# A nanobody against dynein light chain roadblock

The target was the eukaryotic dynein light chain roadblock: MADVEETLKRIQSQKGVQGIIIVNSEGIPIKSTMDNATTAQYAGLMHQLVMKARSSVRDIDPQNDLTFLRVRCKKNEIMIAPDKDYILVVIQQPSD

The starting binder was a nanobody: EVQLQASGGGLVQPGGSLRLSCAASGITVSSSFNSWYRQAPGKQREVVATITTSGNLMYQDSVEGRFTISRDMAKNTVYLQMNSLKPEDTAVYFCNAIDPDSDFETYWGQGTQVTVSS

Here is the predicted structure of the unmutated complex.
């Protein structure tokens, strides 16, 4: 498991490509560098996550608003920048 | 034609500073998503900082507090101010723009090398 995972990370970094997805206010991906299945999965789930994070921030303090999310996972990091009507999602390898 | 021209890289000692510039033509930086990415040898390209169309800022964890993304509307230029530089910041840095007015077309600048070593 560890050998295979390290090999995949090295291959991915040699290609220099992660995912960049733009998602609209309804959770529909409108631009993506990734395959359709992966794009749809990220777009729908990250839209739901952003909506919940935004509502949680506002419920705690109605004068506040979400600016961005960093979701660090075992195999990747998901950087999420909401904007007016869109959400920018960047999927990348963790620094380490 | 859209062009992004990145500059400002160089060799610097740990703890030093550099300012990267990304001069844009063919798009307006104030109406675009503007990001800096970096790619270290043997590593995947990663986002460092983003400024959204509405001015919302996003930073990678390892650079937050040390790097500042900004833009100058009059010069149509995006900056990355890099302070307290560390050897792990060594990479080729690329500027990126995503333009909602061009159906979210993505544009990349050429890289500028940043090397942090004693």
């Amino acid at each position: 498991m560890a050998d295979v995972e390290e090999t995949l990370k090295r291959i991915q970094s040699q290609k220099g490509v992660q995912g960049i997805i733009i998602v609209n206010s309804e959770g529909i991906p409108i631009k993506s560098t990734m395959d359709n299945a992966t794009t749809a999965q990220y777009a729908g789930l990250m839209h739901q996550l952003v909506m919940k994070a935004r509502s949680s921030v506002r419920d705690i303090d109605p004068q506040n608003d979400l600016t961005f999310l960093r979701v660090r996972c075992k195999k990747n990091e998901i950087m999420i920048a909401p904007d007016k009507d869109y959400i920018l999602v960047v999927i990348q390898q963790p620094s380490d | 034609e859209v062009q992004l021209q990145a500059s400002g890289g160089g060799l610097v000692q740990p703890g030093g500073s550099l300012r990267l510039s990304c001069a844009a033509s063919g798009i307006t930086v104030s109406s675009s998503f503007n990001s800096w990415y970096r790619q270290a040898p043997g590593k995947q390209r990663e986002v460092v900082a983003t400024i959204t169309t509405s001015g919302n800022l996003m930073y990678q964890d390892s650079v937050e507090g040390r790097f500042t993304i900004s833009r100058d509307m009059a010069k149509n230029t995006v900056y990355l101010q890099m302070n307290s530089l560390k050897p792990e910041d060594t990479a080729v840095y690329f500027c990126n723009a995503i333009d909602p007015d061009s159906d979210f077309e993505t544009y990349w600048g050429q890289g500028t090398q940043v090397t942090v070593s004693s």

The site lay mainly on the target's strands, where hydrophobic I22, F68, M79, L88 and V90 were bordered by charged K31, R70, R72 and D83. The nanobody covered it with all three CDR loops and some framework.

Numbering runs sequentially along each chain rather than by an antibody scheme, and residues are the binder's unless assigned to the target. All structures and binding changes were computed, not measured.

## CDR2 and the CDR3 contact

The first step changed S to N at position 54 and Y to N at position 59, both in CDR2. S54 had hydrogen-bonded to target D83 through backbone and side chain, and Y59 to target R70 through its backbone. The predicted consequence was weakened binding. No reliable pose emerged, but asparagine may have fitted less neatly than serine beside the aspartate.

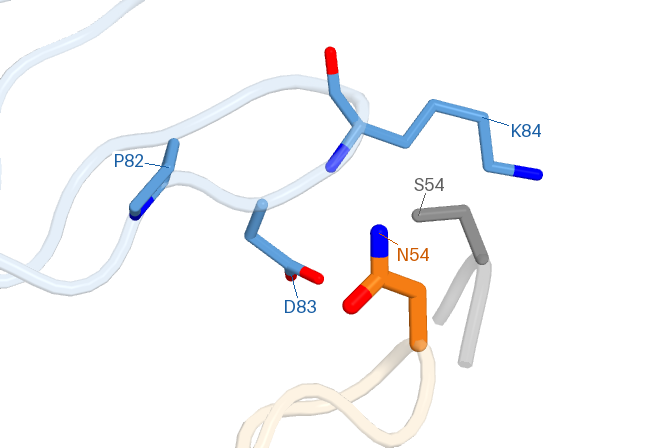
S to N at position 54 beside target P82, D83 and K84, with the old side chain gray, the new one orange and target residues blue. Dashes in these pictures mark polar contacts in a single prediction; the discussion ignores those that don't recur across predictions.

Next came T to R at position 50, L to R at position 57 and D to L at position 103. T50 had rested on target L88, while L57 and D103 grazed target F68 and K31, respectively. Against the starting design, the variant ranked far lower for predicted binding. Its placement was uncertain; a long, charged arginine probably suited the surface around target L88 poorly.

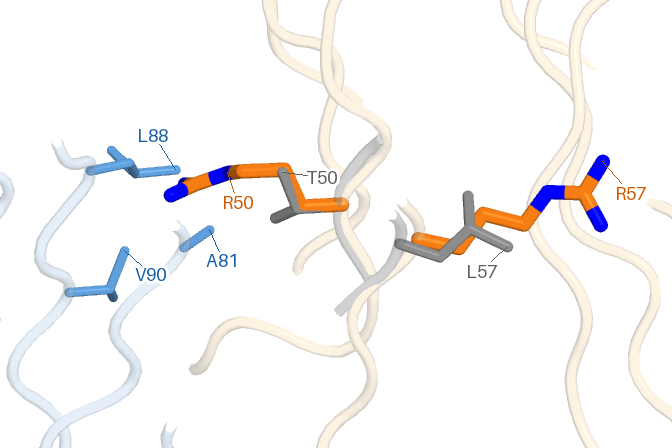
T to R at position 50 and L to R at position 57, overlaid on the earlier pose near target A81, L88 and V90.

T to E at position 52 and S to K at position 54 replaced two hydrogen-bond partners of target D83. They rendered the binder far less potent in the prediction. No convincing complex formed, perhaps because glutamate brought a negative charge next to the aspartate while lysine crowded the loop.

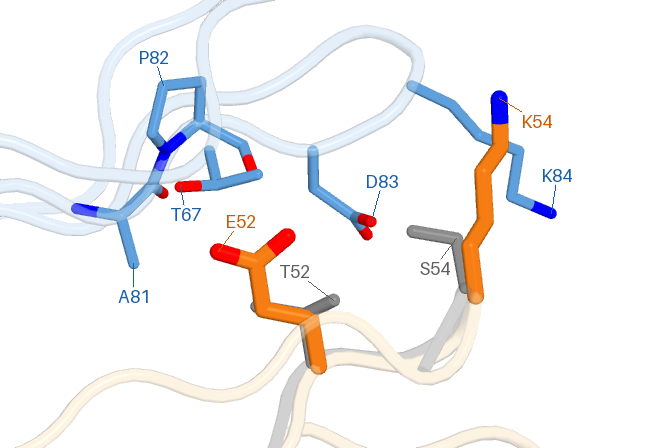
T to E at position 52 and S to K at position 54, overlaid on the earlier pose near target P82, D83 and K84.

The next step changed Y to F at position 59, the backbone partner of target R70, and F to W at position 104 in CDR3, which lay against target I22, I30, K31 and Y86. The modelled grip was about as tight as before, and the starting design stayed. Both new residues kept the old contacts, which may explain the tie, although framework R45 gained a backbone hydrogen bond to target Q18.

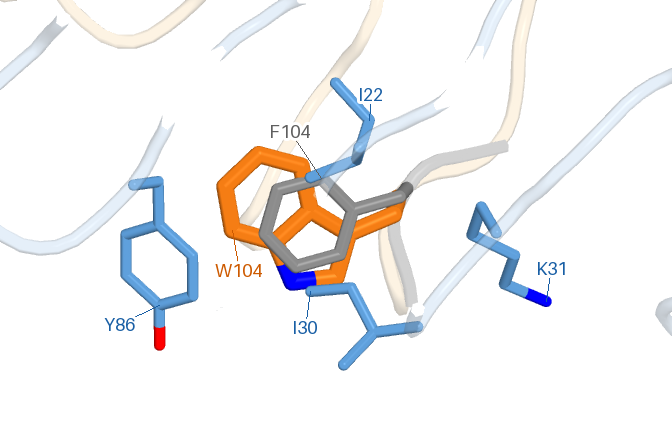
F to W at position 104 among target I22, I30, K31 and Y86, with the old binder overlaid on the new pose.

F to W at position 104 was then combined with T to V at position 52 and Y to I at position 59, whose old residues bonded to target D83 and R70, respectively. Introducing the three raised predicted affinity, giving a new best design so far. V52 gave up the hydrogen bond but packed against target L88 as well as D83. I59 kept its backbone bond, W104 added one to target K31, and M58 reached target L88 and V90, while E105 lost its salt bridge to target K31. Better hydrophobic packing plausibly helped, though no single substitution could be credited.

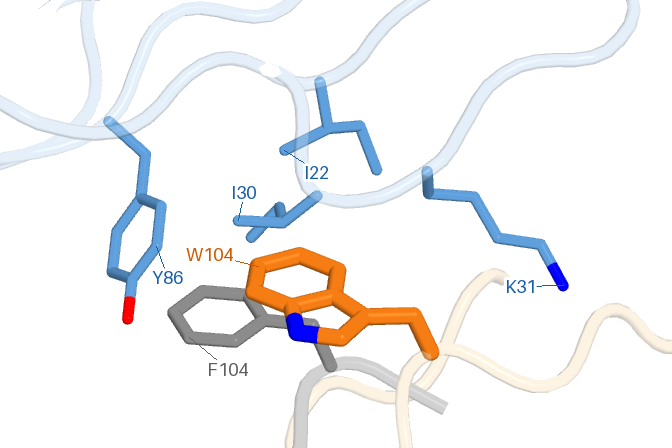
F to W at position 104 against target I22, I30, K31 and Y86.

On this new background came T to L at position 53 and N to Q at position 56. T53 had hydrogen-bonded to target D83, and N56 had touched target T67 and bonded to the backbone of target P82. Incorporating the pair sharply reduced computed affinity and left the pose unresolved. Leucine lacks a hydroxyl and glutamine reaches farther, so both polar contacts may have suffered.

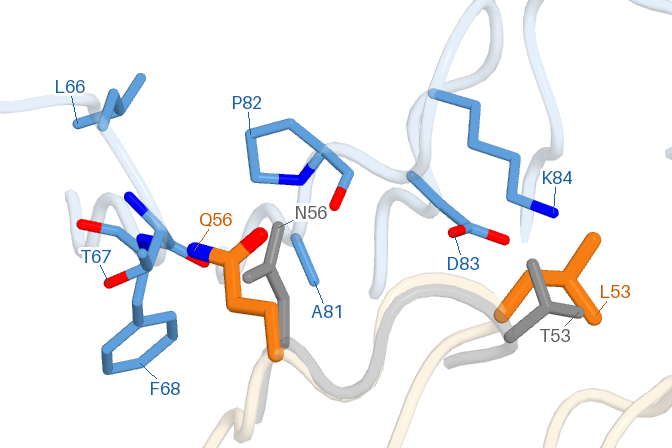
T to L at position 53 and N to Q at position 56, overlaid on the earlier pose near target T67, P82 and D83.

S to D at position 54 altered another partner of target D83, alongside N to F at position 96, which had no steady contact. The consequence was greatly weakened predicted binding. There was no dependable pose, but repulsion between neighbouring aspartates was a likely contributor.

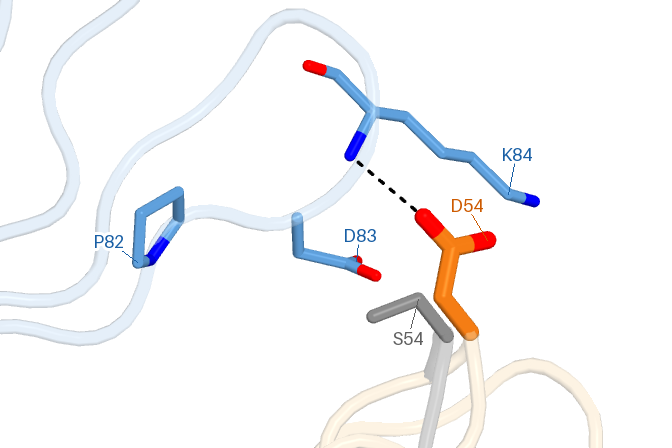
S to D at position 54 beside target P82, D83 and K84.

## The hydrophobic face of the sheet

F to R at position 33 in CDR1 came with I to V at position 59. F33 had covered target I22, D83 and L88, while the I59 backbone held target R70. Compared with the best design so far, the variant ranked far lower for predicted binding. It could not be placed reliably; any attraction of arginine to target D83 may have been too little to replace the ring's packing.

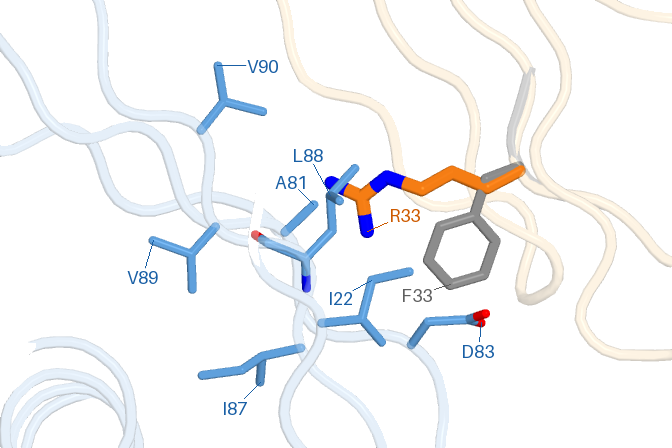
F to R at position 33, overlaid on the earlier pose near target I22, D83 and L88.

T to L at position 50 and I to Q at position 98 changed residues resting on target L88 and I22, respectively. They made the binder much less potent in the model, with no clear binding mode. Leucine may have been too bulky, or glutamine too polar, for these spots.

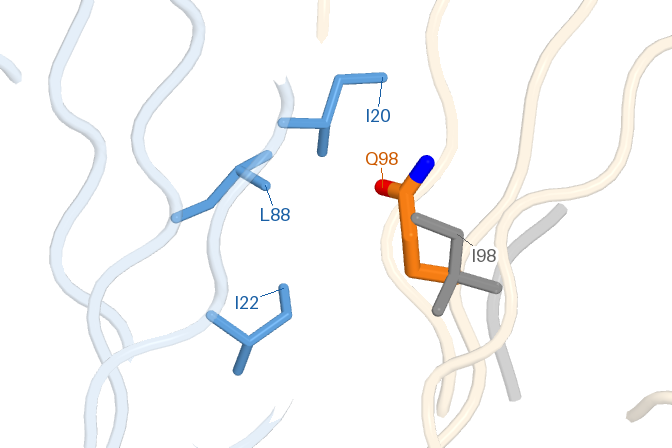
I to Q at position 98 near target I20, I22 and L88.

Then came N to F at position 56, I to M at position 98 and T to R at position 106. N56 had met target T67 and P82, I98 lay on target I22, and T106 brushed target K31. The predicted grip was far looser. The pose was doubtful, but losing the amide's hydrogen bond or isoleucine's compact shape could have mattered.

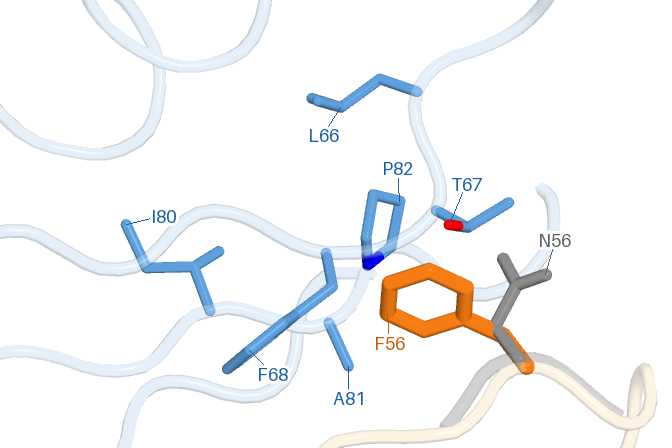
N to F at position 56, overlaid on the earlier pose near target T67, F68 and P82.

M to I at position 58 was paired with E to Y at position 105. M58 had spanned target F68, M79, I80, A81, L88 and V90, whereas E105 now only skimmed target K31. Introducing them greatly lowered expected affinity, leaving no trustworthy complex. Branched isoleucine probably could not follow the surface as flexible methionine had.

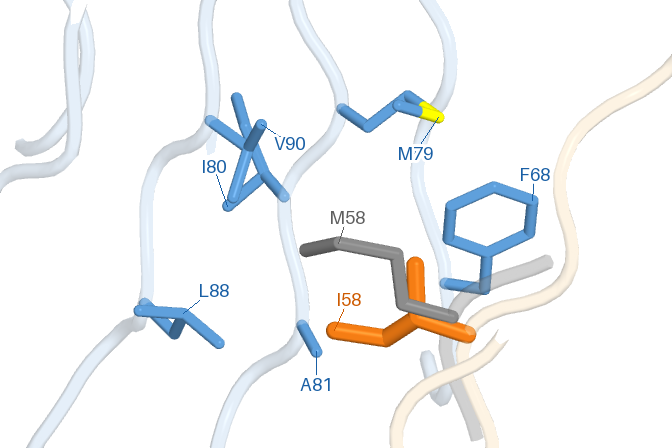
M to I at position 58, overlaid on the earlier pose among target F68, M79, I80, A81, L88 and V90.

## The loops around target D83

The next step made F to Y at position 33, over target I22, D83 and L88, and E to D at position 105, at the fringe of target K31. Incorporating both boosted predicted affinity, and they were carried forward. Y33 kept the ring's packing and added a hydrogen bond to target D83, while D105 stayed peripheral. The hydroxyl was the likelier cause, though it was not tested alone.

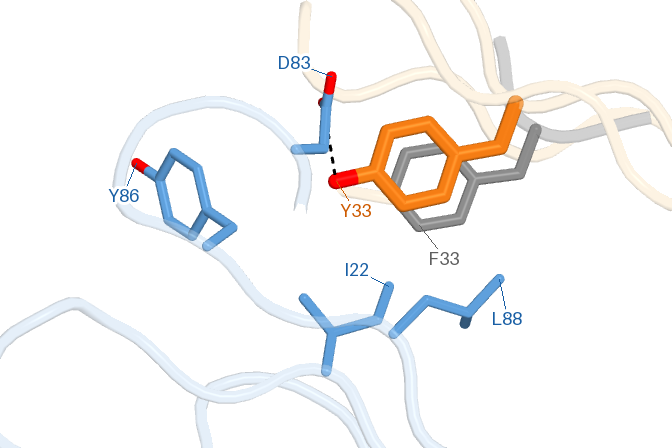
F to Y at position 33 with target I22, D83, Y86 and L88.

Y to P at position 33 then removed that ring, and T to V at position 50 changed a neighbour of target L88. The result was much weaker computed binding. P33 only grazed target D83 and Y86, and V50 scarcely reached target L88. New framework contacts replaced others, but apparently could not offset the lost central packing.

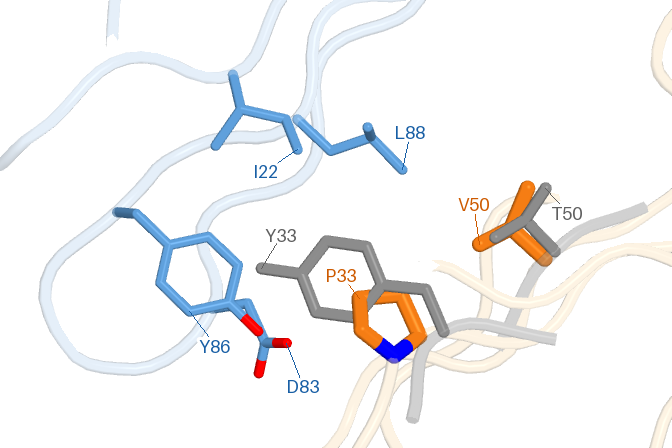
Y to P at position 33 and T to V at position 50 near target I22, D83, Y86 and L88.

T to S at position 53 trimmed a hydrogen-bond partner of target D83, and P to K at position 100 replaced a CDR3 residue with no lasting contact. This variant ranked higher for predicted binding and became the best design so far. S53 kept the side-chain bond to target D83 but not the backbone one, S54 settled against that aspartate, and K100 formed a salt bridge with it. The complementary charge, the smaller serine or both may have helped.

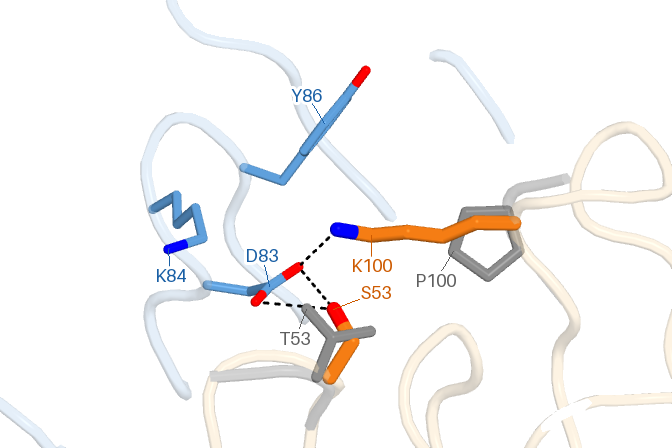
T to S at position 53 and P to K at position 100 near target D83, K84 and Y86.

Y to W at position 33 enlarged the ring over target I22, D83 and L88, while I to L at position 59 changed the backbone partner of target R70. The pair left the binder far less potent in the prediction. Both kept their contacts, and W33 even added target I87 and Y86, so their own contacts did not explain the drop. However, K100 lost its salt bridge and V52 left target L88, suggesting that the larger ring disturbed its neighbours.

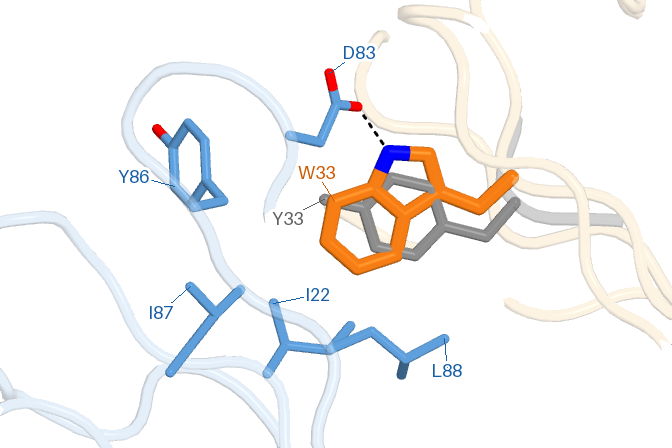
Y to W at position 33 among target I22, D83, Y86, I87 and L88.

V to Q at position 52 came with D to T at position 103. V52 had sat against target D83 and L88, and D103 had lightly touched target K31. The modelled grip was much looser, with no settled pose. Glutamine was probably too long and polar for the space valine had filled.

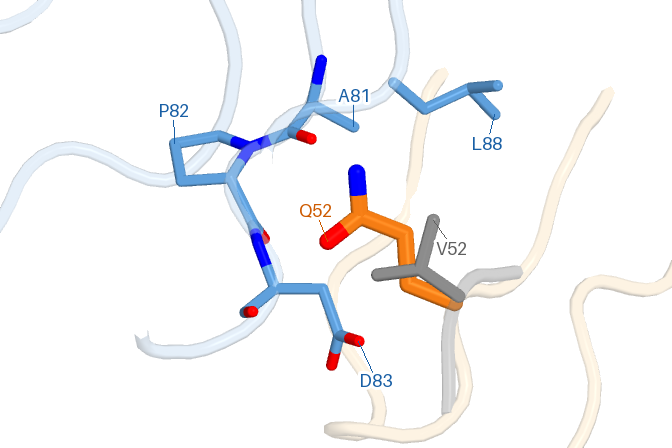
V to Q at position 52, overlaid on the earlier pose near target A81, P82, D83 and L88.

V to N at position 52 and S to T at position 54 changed two residues pressed against target D83, the serine also hydrogen-bonding to it. Introducing them steeply lowered predicted affinity. The pose shifted: N52 bonded to the backbone of target P82 and left target L88, while T54 moved to target K84. Both T54 and Y33 lacked the earlier bonds to target D83, suggesting that this network tolerated little change in shape.

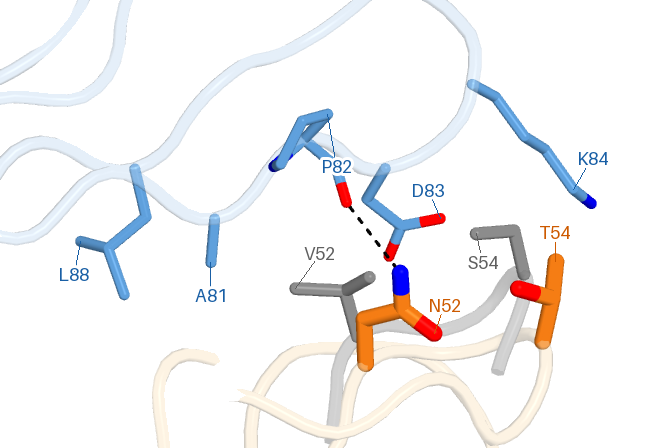
V to N at position 52 and S to T at position 54 near target P82, D83, K84 and L88.

## The whole interface

The best design overall was the one that acquired S53 and K100: EVQLQASGGGLVQPGGSLRLSCAASGITVSSSYNSWYRQAPGKQREVVATIVSSGNLMIQDSVEGRFTISRDMAKNTVYLQMNSLKPEDTAVYFCNAIDKDSDWDTYWGQGTQVTVSS

It also carried Y33, V52, I59, W104 and D105 from earlier steps. Its predicted binding was far better than the starting design's, and its interface was modelled with confidence.

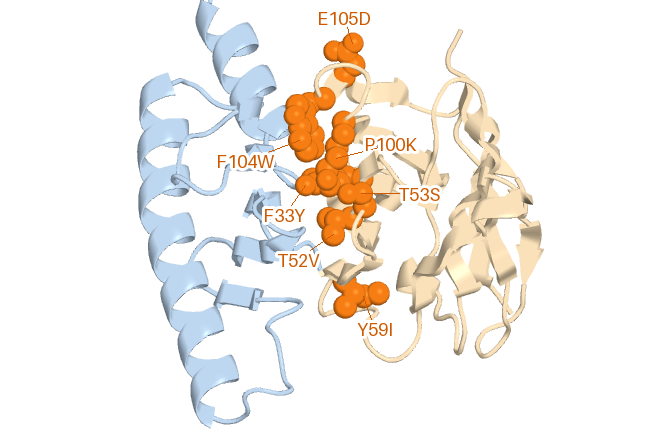
The final complex, with the target pale blue, the binder pale orange and side chains that differ from the start as orange spheres.

The predictions favored surrounding target D83 with hydrogen-bond donors and a positive charge: tyrosine at 33, serines at 53 and 54, and lysine at 100, with N56 bonding to the nearby target backbone. On the hydrophobic face they favored compact T50 and V52 over target L88, flexible M58 across the strands, and I98 with an aromatic residue at 104 over target I22. Position 59 bonded through its backbone, leaving its side-chain preference unclear. Framework V47 added packing, and D61 and E64 paired with target R72 and R70, though these three were never varied.

The predictions disfavored designs with acidic or larger residues at 52 to 54, with arginine, proline or tryptophan at 33, or with any of the replacements tried at 50, 56, 58 and 98. Because substitutions always came in groups, each of these preferences remains an inference.